The surface this binder covers has two adjoining parts: a short helical stretch bearing leucine, methionine and glutamate, and a set of strands and loops where valine, isoleucine and leucine lie among polar and charged side chains. It belongs to a DUF2380 domain-containing protein from Pseudomonadota, and the sequence here may be just one domain of that protein.

Target sequence: MATGPALADDHQVAVFGFELIDSSLEGSMMGKDEAQQARLARMAPQLREAIADLGGYEIVDVARVQPKADASNLQSCGNCALTFAREVGADIAVVGTVQKVSNLILNINAYAFDVETGKPLARGSADIRSNTDESWERGLRYLFKNTLMKQLEAAR

The binder is a helical minibinder of 75 residues that meets the target with its second and third helices.

Starting sequence: SRFMELLRKYAEKGDTELVDHVLNTLPILEMLASKYESPEAREEYLVQAAKEMRDEYKDLVRRLTGEEGGENANQ

Here is the predicted structure of the unmutated complex.
Amino acid sequence: MATGPALADDHQVAVFGFELIDSSLEGSMMGKDEAQQARLARMAPQLREAIADLGGYEIVDVARVQPKADASNLQSCGNCALTFAREVGADIAVVGTVQKVSNLILNINAYAFDVETGKPLARGSADIRSNTDESWERGLRYLFKNTLMKQLEAAR
Amino acid sequence: SRFMELLRKYAEKGDTELVDHVLNTLPILEMLASKYESPEAREEYLVQAAKEMRDEYKDLVRRLTGEEGGENANQ
Repeated sequence: MATGPALADDHQVAVFGFELIDSSLEGSMMGKDEAQQARLARMAPQLREAIADLGGYEIVDVARVQPKADASNLQSCGNCALTFAREVGADIAVVGTVQKVSNLILNINAYAFDVETGKPLARGSADIRSNTDESWERGLRYLFKNTLMKQLEAAR
Repeated sequence: SRFMELLRKYAEKGDTELVDHVLNTLPILEMLASKYESPEAREEYLVQAAKEMRDEYKDLVRRLTGEEGGENANQ
């Protein structure tokens, strides 16, 4: 049953935790990097805030499904992100990665999908040239502003 | 090419783990390099990336071998 034009425009968005793809020599030769793990953990919250600020999107809580997503490796599970997003009532699923080749060669990726159809709605990528809190935060902001924001707005 | 000649030099010096790593990540490096318009700029990107990765590799090896303790290792 239709609820009205303004409520019909509010999309429910699930943003899952970002996954690290570490192809670096440091990653293969050294132990865990706690600062890097903290940077990774801050990316989904930052993206949620940016999407919510657009208006017309509501961020759904993924806590109930995030452990399953973590156990499943969203990059290789087929369409399980869509399944988890559907379980929490989302219309849009957002997943992302940080690909690390070295501390000077990293790449952030993010993808948005329509949960009902599986159709890609948006894709963004940003290269970052240092492994610091600032570079990850600015890189994701750049990715959102220059790719995802525009594509999500165009898809409305 | 300058990039392949650089890798050959590294291999001749015995840096086989580094060379394998650069070759294994080459698809990623080429994707990143593709943002440059000219072939010369793309190759320069690859050359600089390999040099930066070698510097990091040498530092990692130094840290793993604990070189500073050599003169005091018998205490």

All structures and outcomes here are computed, and none has been tested by experiment. Every edit is to the binder, and each design is compared with the parent, the best design so far. Edits are carried forward only when their design becomes the parent.

The variant with Ile28Ser, Glu56Asp and Arg63Gly is predicted to be a weaker binder. In the parent, Ile28 on helix 2 rests against target Val101. On helix 3, Glu56 hydrogen-bonds to target Asn103, and Arg63 forms a salt bridge with target Glu26. The variant has no reliable pose, so its contacts are unknown. Shortening all three side chains plausibly puts those partners out of reach, but the blame cannot be divided.

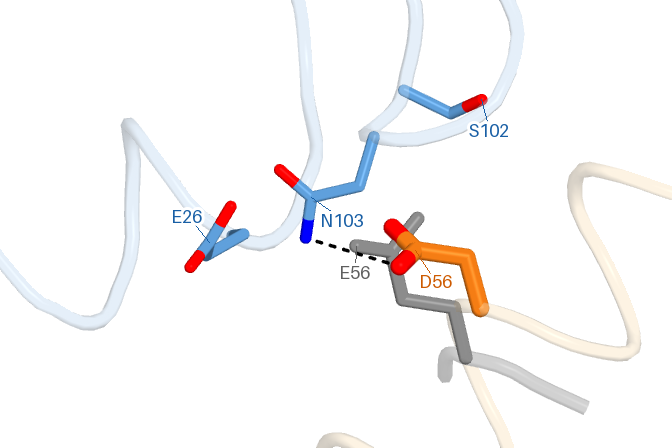
Glu56Asp beside target Glu26, Ser102 and Asn103, with the old side chain in gray, the new one in orange and the target's residues in blue. Here and below, any dashes link polar atoms that lie close in one sampled model; only those that persist from model to model count as bonds in the text.

For Leu18Phe, Leu60Gln and Leu64Lys together, the predicted call is reduced binding. Leu18 on helix 2 only grazes target Leu25. Leu60 and Leu64 on helix 3 both cover target Met29 and Met30, with Leu60 also reaching target Leu25 and Glu26. No dependable pose emerges. Polar glutamine and charged lysine are probably poor covers for this largely greasy patch.

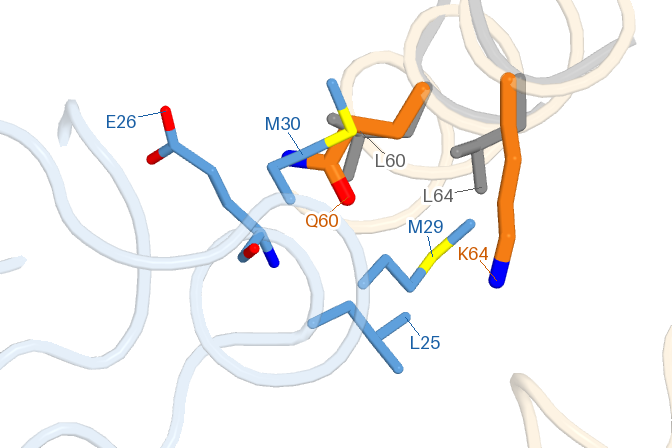
Leu60Gln and Leu64Lys with target Leu25, Glu26, Met29 and Met30.

With Leu29Ser and Lys35Tyr, affinity will probably fall sharply. Both positions are on helix 2, where Leu29 lies against target Ile105 and Lys35 pairs with target Asp127. The variant cannot be placed with confidence. Serine offers little nonpolar surface and tyrosine has no positive charge, so two different kinds of interaction may be lost at once.

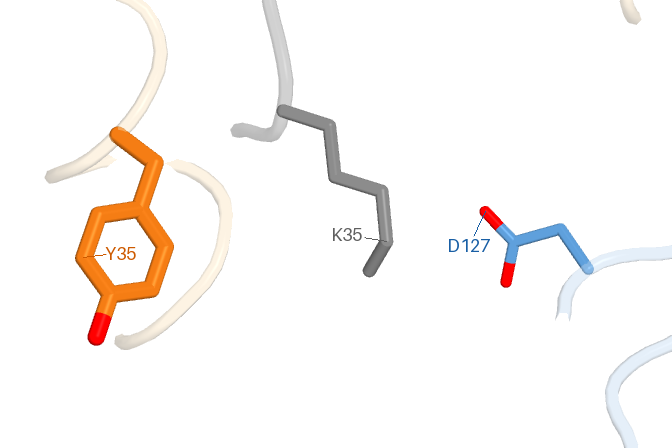
Lys35Tyr near target Asp127, with the variant laid onto the parent's pose.

Under Ala11Lys, the interaction is expected to be essentially unaffected. Position 11 is on helix 1, and neither alanine nor lysine makes a lasting contact with the target. The added charge apparently has nothing there to attract or repel, and the edit is not kept.

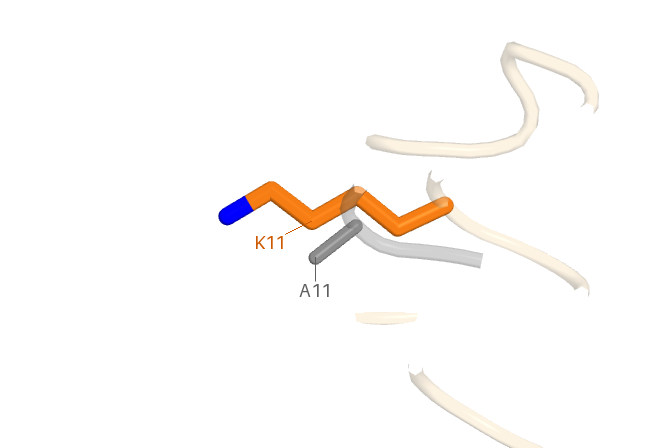
Ala11Lys, with no target residue close enough to be drawn.

The design combining Thr25Met, Lys35Tyr and Leu64Met is modelled as a badly compromised binder. In the parent, Thr25 on helix 2 touches target Val101, Lys35 pairs with target Asp127, and Leu64 covers target Met29 and Met30. The new pose is too uncertain to read. Both designs containing Lys35Tyr fare very poorly, which casts suspicion on the missing charge, although neither tests that edit alone.

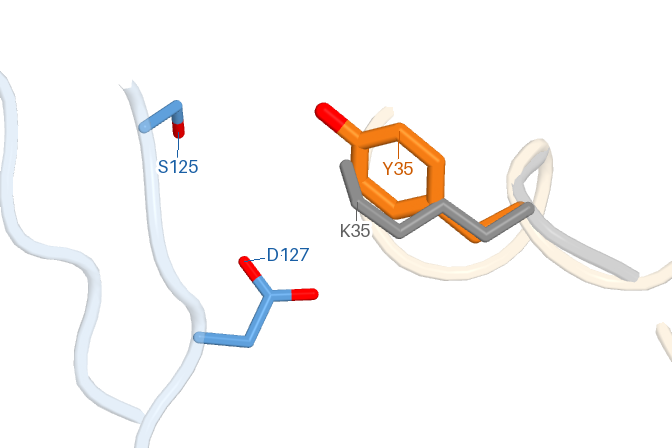
Lys35Tyr near target Ser125 and Asp127, with the variant laid onto the parent's pose.

For His21Asn with Thr25Val, the prediction is greatly enhanced binding. On helix 2, Asn21 preserves the histidine's hydrogen bond to the backbone of target Ser23 and its contact with target Leu25, while letting go of target Ser24. Val25 still touches target Val101 and now meets target Ser23 too. Elsewhere, binder Glu56 settles against target Asn103.

Valine is nearly the shape of threonine, with a methyl in place of the hydroxyl, so it may suit a nonpolar neighbour without needing more room. The two edits share the credit, and this design becomes the parent.

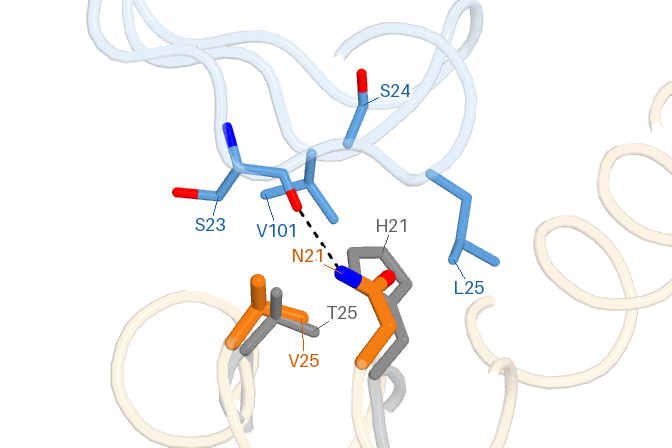
His21Asn and Thr25Val with target Ser23, Ser24, Leu25 and Val101.

Given Met53Ile, affinity will probably increase. Methionine at this helix 3 position touches target Val101 and Ile105, whereas isoleucine keeps only Val101. Binder Glu56 also loses its new packing against target Asn103. The contacts therefore do not explain the gain, though a shorter, stiffer side chain may cost less to hold in place. This design takes over as the parent.

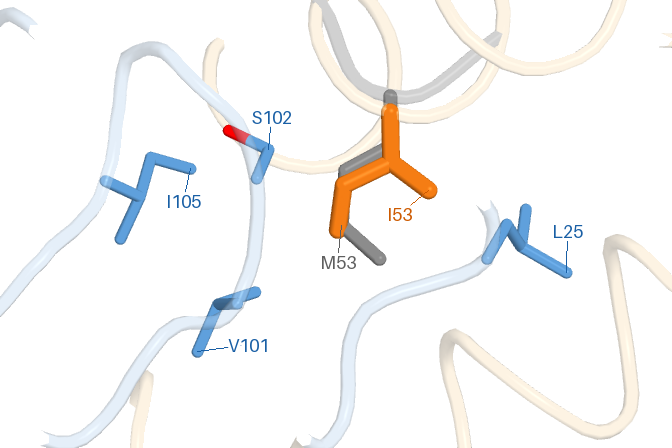
Met53Ile among target Leu25, Val101, Ser102 and Ile105.

With Glu5Ser, Glu17Ile and Glu52Ile, the interaction is predicted to be favoured. Position 5 on helix 1 stays clear of the target, and position 17 on helix 2 goes from resting on target Leu25 to merely brushing it. On helix 3, Ile52 gives up the glutamate's salt bridge with target Arg129, keeps contact with target Leu104 and adds target Ile105.

Nonpolar packing may be worth more here than the ion pair, although the removal of three negative charges could also matter. All three edits pass into the new parent.

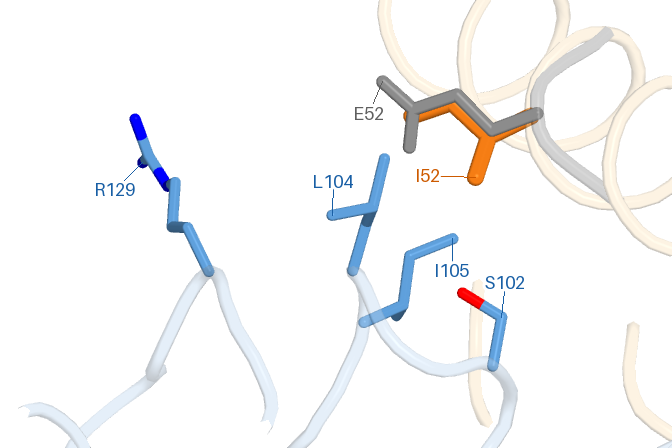
Glu52Ile with target Ser102, Leu104, Ile105 and Arg129.

The variant carrying Tyr45Ile and Ala49Ile is computed to be a far poorer binder. Both parent residues are on helix 3 and only skim target Ile105, and the variant has no trustworthy pose. Such light contacts do not account for so large a loss. One possibility is that these positions support the binder's own fold, with little room for anything larger than alanine at 49.

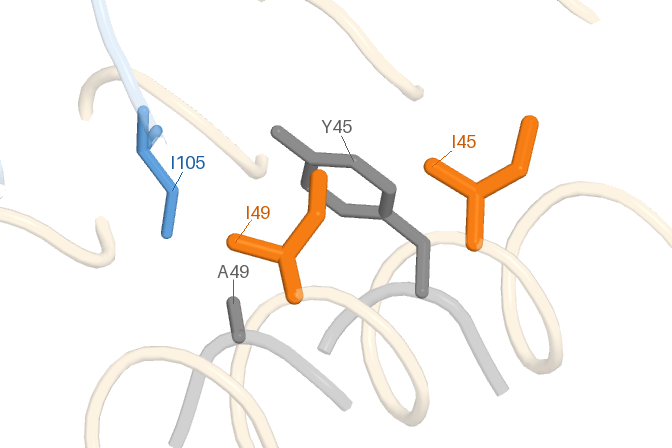
Tyr45Ile and Ala49Ile near target Ile105, with the variant laid onto the parent's pose.

For Ile28Leu, Leu29Met and Leu64Val, the predicted call is weaker binding. Leu28 retains the isoleucine's contacts with target Gln99 and Val101. Binder Met29, however, loses its hold on target Ile105, and the shorter Val64 scarcely reaches target Met29 and Met30. Binder Tyr57 also slips off target Met29. All three edits preserve hydrophobic character, which suggests that shape and reach matter as well.

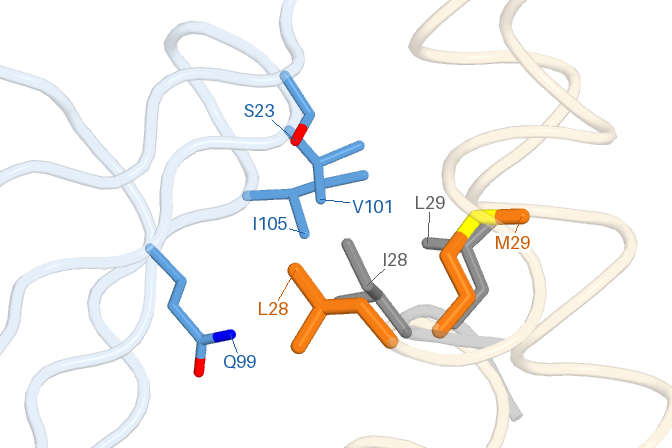
Ile28Leu and Leu29Met with target Ser23, Gln99, Val101 and Ile105.

With Leu60Glu and Leu64Val, affinity will probably drop steeply. Glu60 loses the leucine's contact with target Leu25 and brings a negative charge close to target Glu26, while Val64 keeps target Met29 but loses Met30. Binder Leu29 comes off target Ile105, and binder Glu56 now touches target Glu26, though their charges are no longer close. A carboxylate among methionines and beside another acid is a likely liability, compounded by thinner packing at 64.

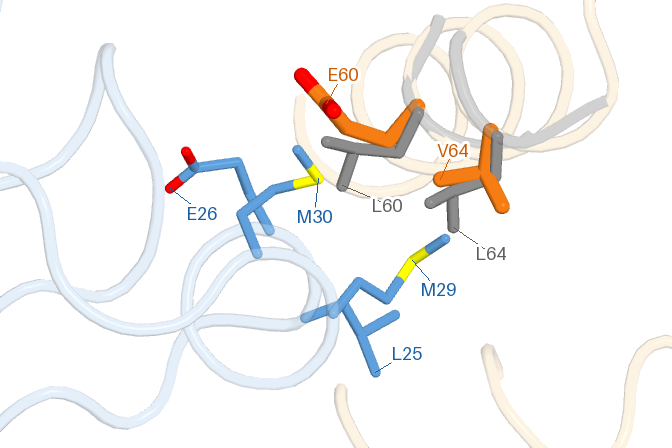
Leu60Glu and Leu64Val against target Leu25, Glu26, Met29 and Met30.

Under Lys35Arg, the modelled interaction is about the same. Arginine maintains the salt bridge from helix 2 to target Asp127 and avoids the lysine's close approach to the positive target Arg129, with no clear benefit. Either basic side chain seems to serve, and the parent retains lysine.

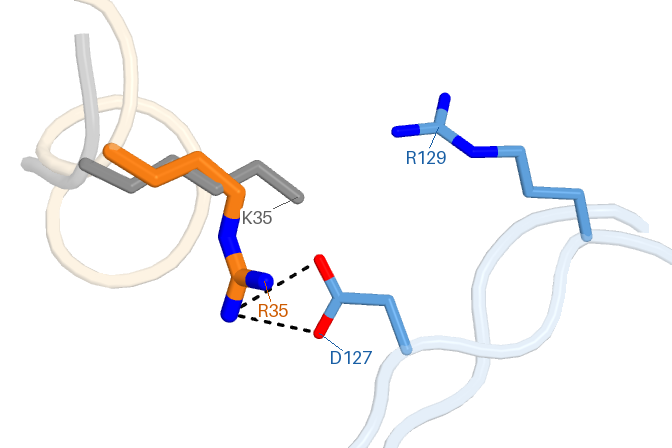
Lys35Arg with target Asp127 and Arg129.

The Leu60Tyr variant is predicted to be a compromised binder. Tyrosine still touches target Leu25, Glu26, Met29 and Met30, and adds a hydrogen bond to target Asn103. However, binder Glu56 loses its own hydrogen bond to that asparagine, so one bond is traded for another. Because this edit stands alone, it shows that the predictions prefer leucine here, perhaps because a bulky ring with a polar tip fits less comfortably.

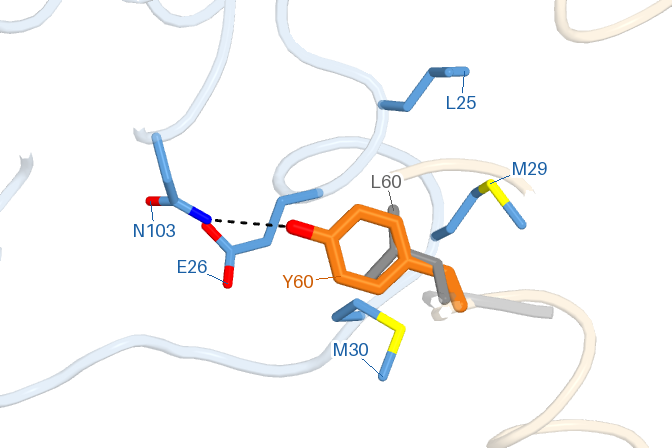
Leu60Tyr among target Leu25, Glu26, Met29, Met30 and Asn103.

For Ile17Phe with Arg63Asn, the prediction is much reduced binding. Phe17 on helix 2 gains contact, lying against target Leu25 and Met29 where isoleucine only brushed Leu25. Asn63 on helix 3 loses the salt bridge to target Glu26 and finds no other steady partner. The lost ion pair is the more obvious suspect, but the ring could also be unfavourable despite touching more of the target.

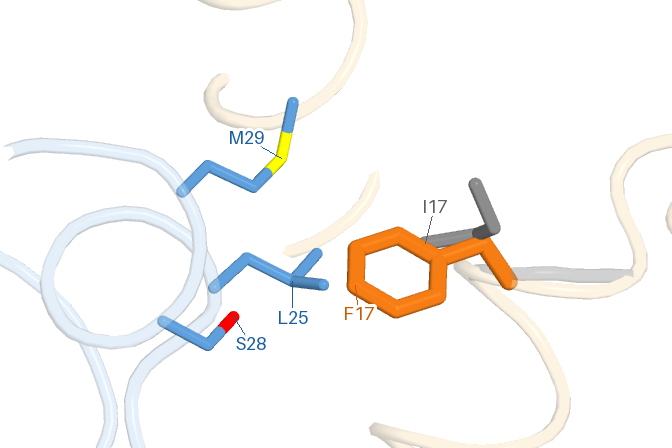
Ile17Phe near target Leu25, Ser28 and Met29.

Given Ile17Asn and Leu18Phe, affinity will probably decrease greatly. At the start of helix 2, Asn17 grazes target Leu25 much as isoleucine does, while Phe18 loses the leucine's faint contact with it. Binder Tyr57 also parts from target Met29. These small changes explain little of the loss. Leu18Phe has now appeared in two weaker designs and may disturb how the helices sit together, but it is not isolated in either.

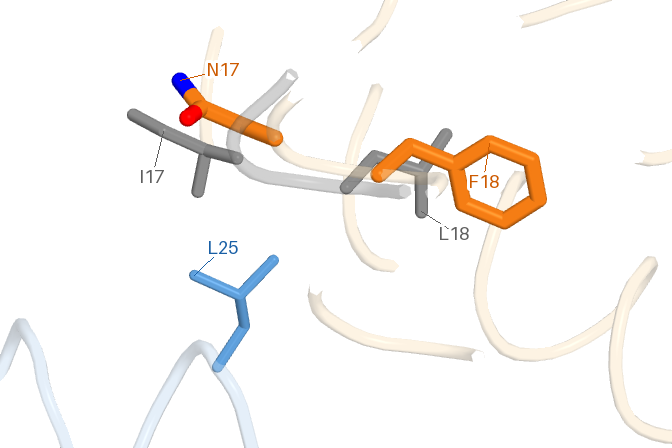
Ile17Asn and Leu18Phe beside target Leu25.

With Ile28Lys and Leu29Tyr, the interaction is expected to be strongly disfavoured. In the parent, these helix 2 neighbours cover target Gln99, Val101 and Ile105. The variant yields no convincing pose. A charge beside the valine and a large ring beside the isoleucine may both be poor matches for strands that pair well with compact aliphatic side chains.

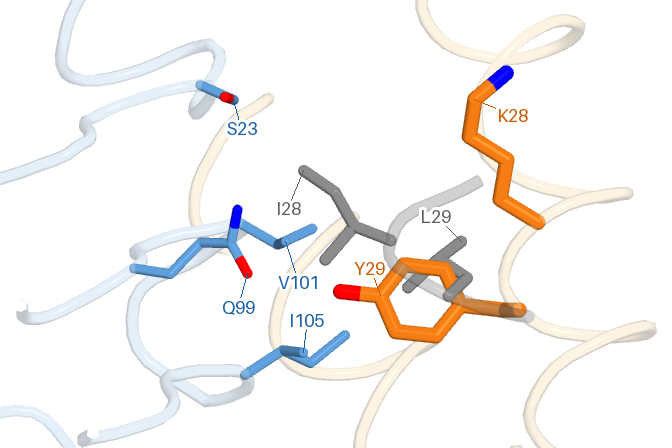
Ile28Lys and Leu29Tyr near target Ser23, Gln99, Val101 and Ile105, with the variant laid onto the parent's pose.

The design with Tyr45Phe, Ala49Val and Tyr57Phe is modelled as a much weaker binder. Along helix 3 of the parent, Tyr45 and Ala49 lightly touch target Ile105, and Tyr57 lies on target Leu25 and Met29. The variant's placement is uncertain, leaving the cause open. The missing hydroxyls could matter, as could crowding at 49, since both designs that enlarge this alanine do very badly. Both also change Tyr45, however.

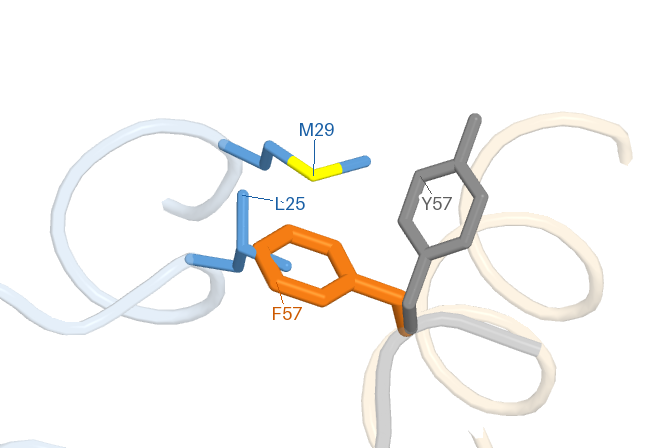
Tyr57Phe near target Leu25 and Met29, with the variant laid onto the parent's pose.

The best design overall carries Glu5Ser, Glu17Ile, His21Asn, Thr25Val, Glu52Ile and Met53Ile. It is predicted to bind far better than the starting design, and its interface is modelled with confidence.

Final sequence: SRFMSLLRKYAEKGDTILVDNVLNVLPILEMLASKYESPEAREEYLVQAAKIIRDEYKDLVRRLTGEEGGENANQ

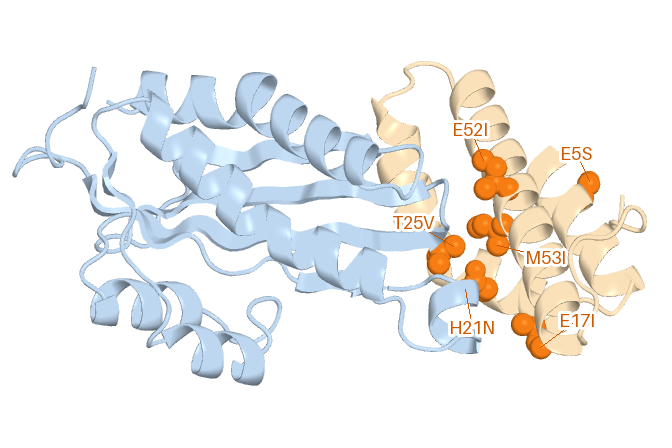
The final complex, with the target in pale blue, the binder in pale orange and the side chains that differ from the start as orange spheres.

For this target, the predictions favour well-fitted nonpolar side chains over two patches. On the strands and neighbouring loop, target Val101, Ile105 and Leu104 are covered by binder Val25, Ile28, Leu29, Ile52 and Ile53, with binder Leu32 alongside on target Asn107. On the helical patch, target Leu25, Met29 and Met30 are covered by binder Tyr57, Leu60 and Leu64. Around these patches, the favoured design has Asn21 bonding to the backbone of target Ser23, Glu56 bonding to target Asn103, and Arg63 pairing with target Glu26. Binder position 35, facing target Asp127, takes lysine or arginine about equally well.

The predictions argue against polar or charged replacements at binder positions 28, 29, 60 and 64, especially an acid at 60. They also discourage tyrosine at 60, a shorter side chain at 64, loss of the positive charge at 35 or 63, and extra bulk at 18 or 49. Of these warnings, only the one about tyrosine at 60 rests on a single edit, and the others are inferred from edits made together.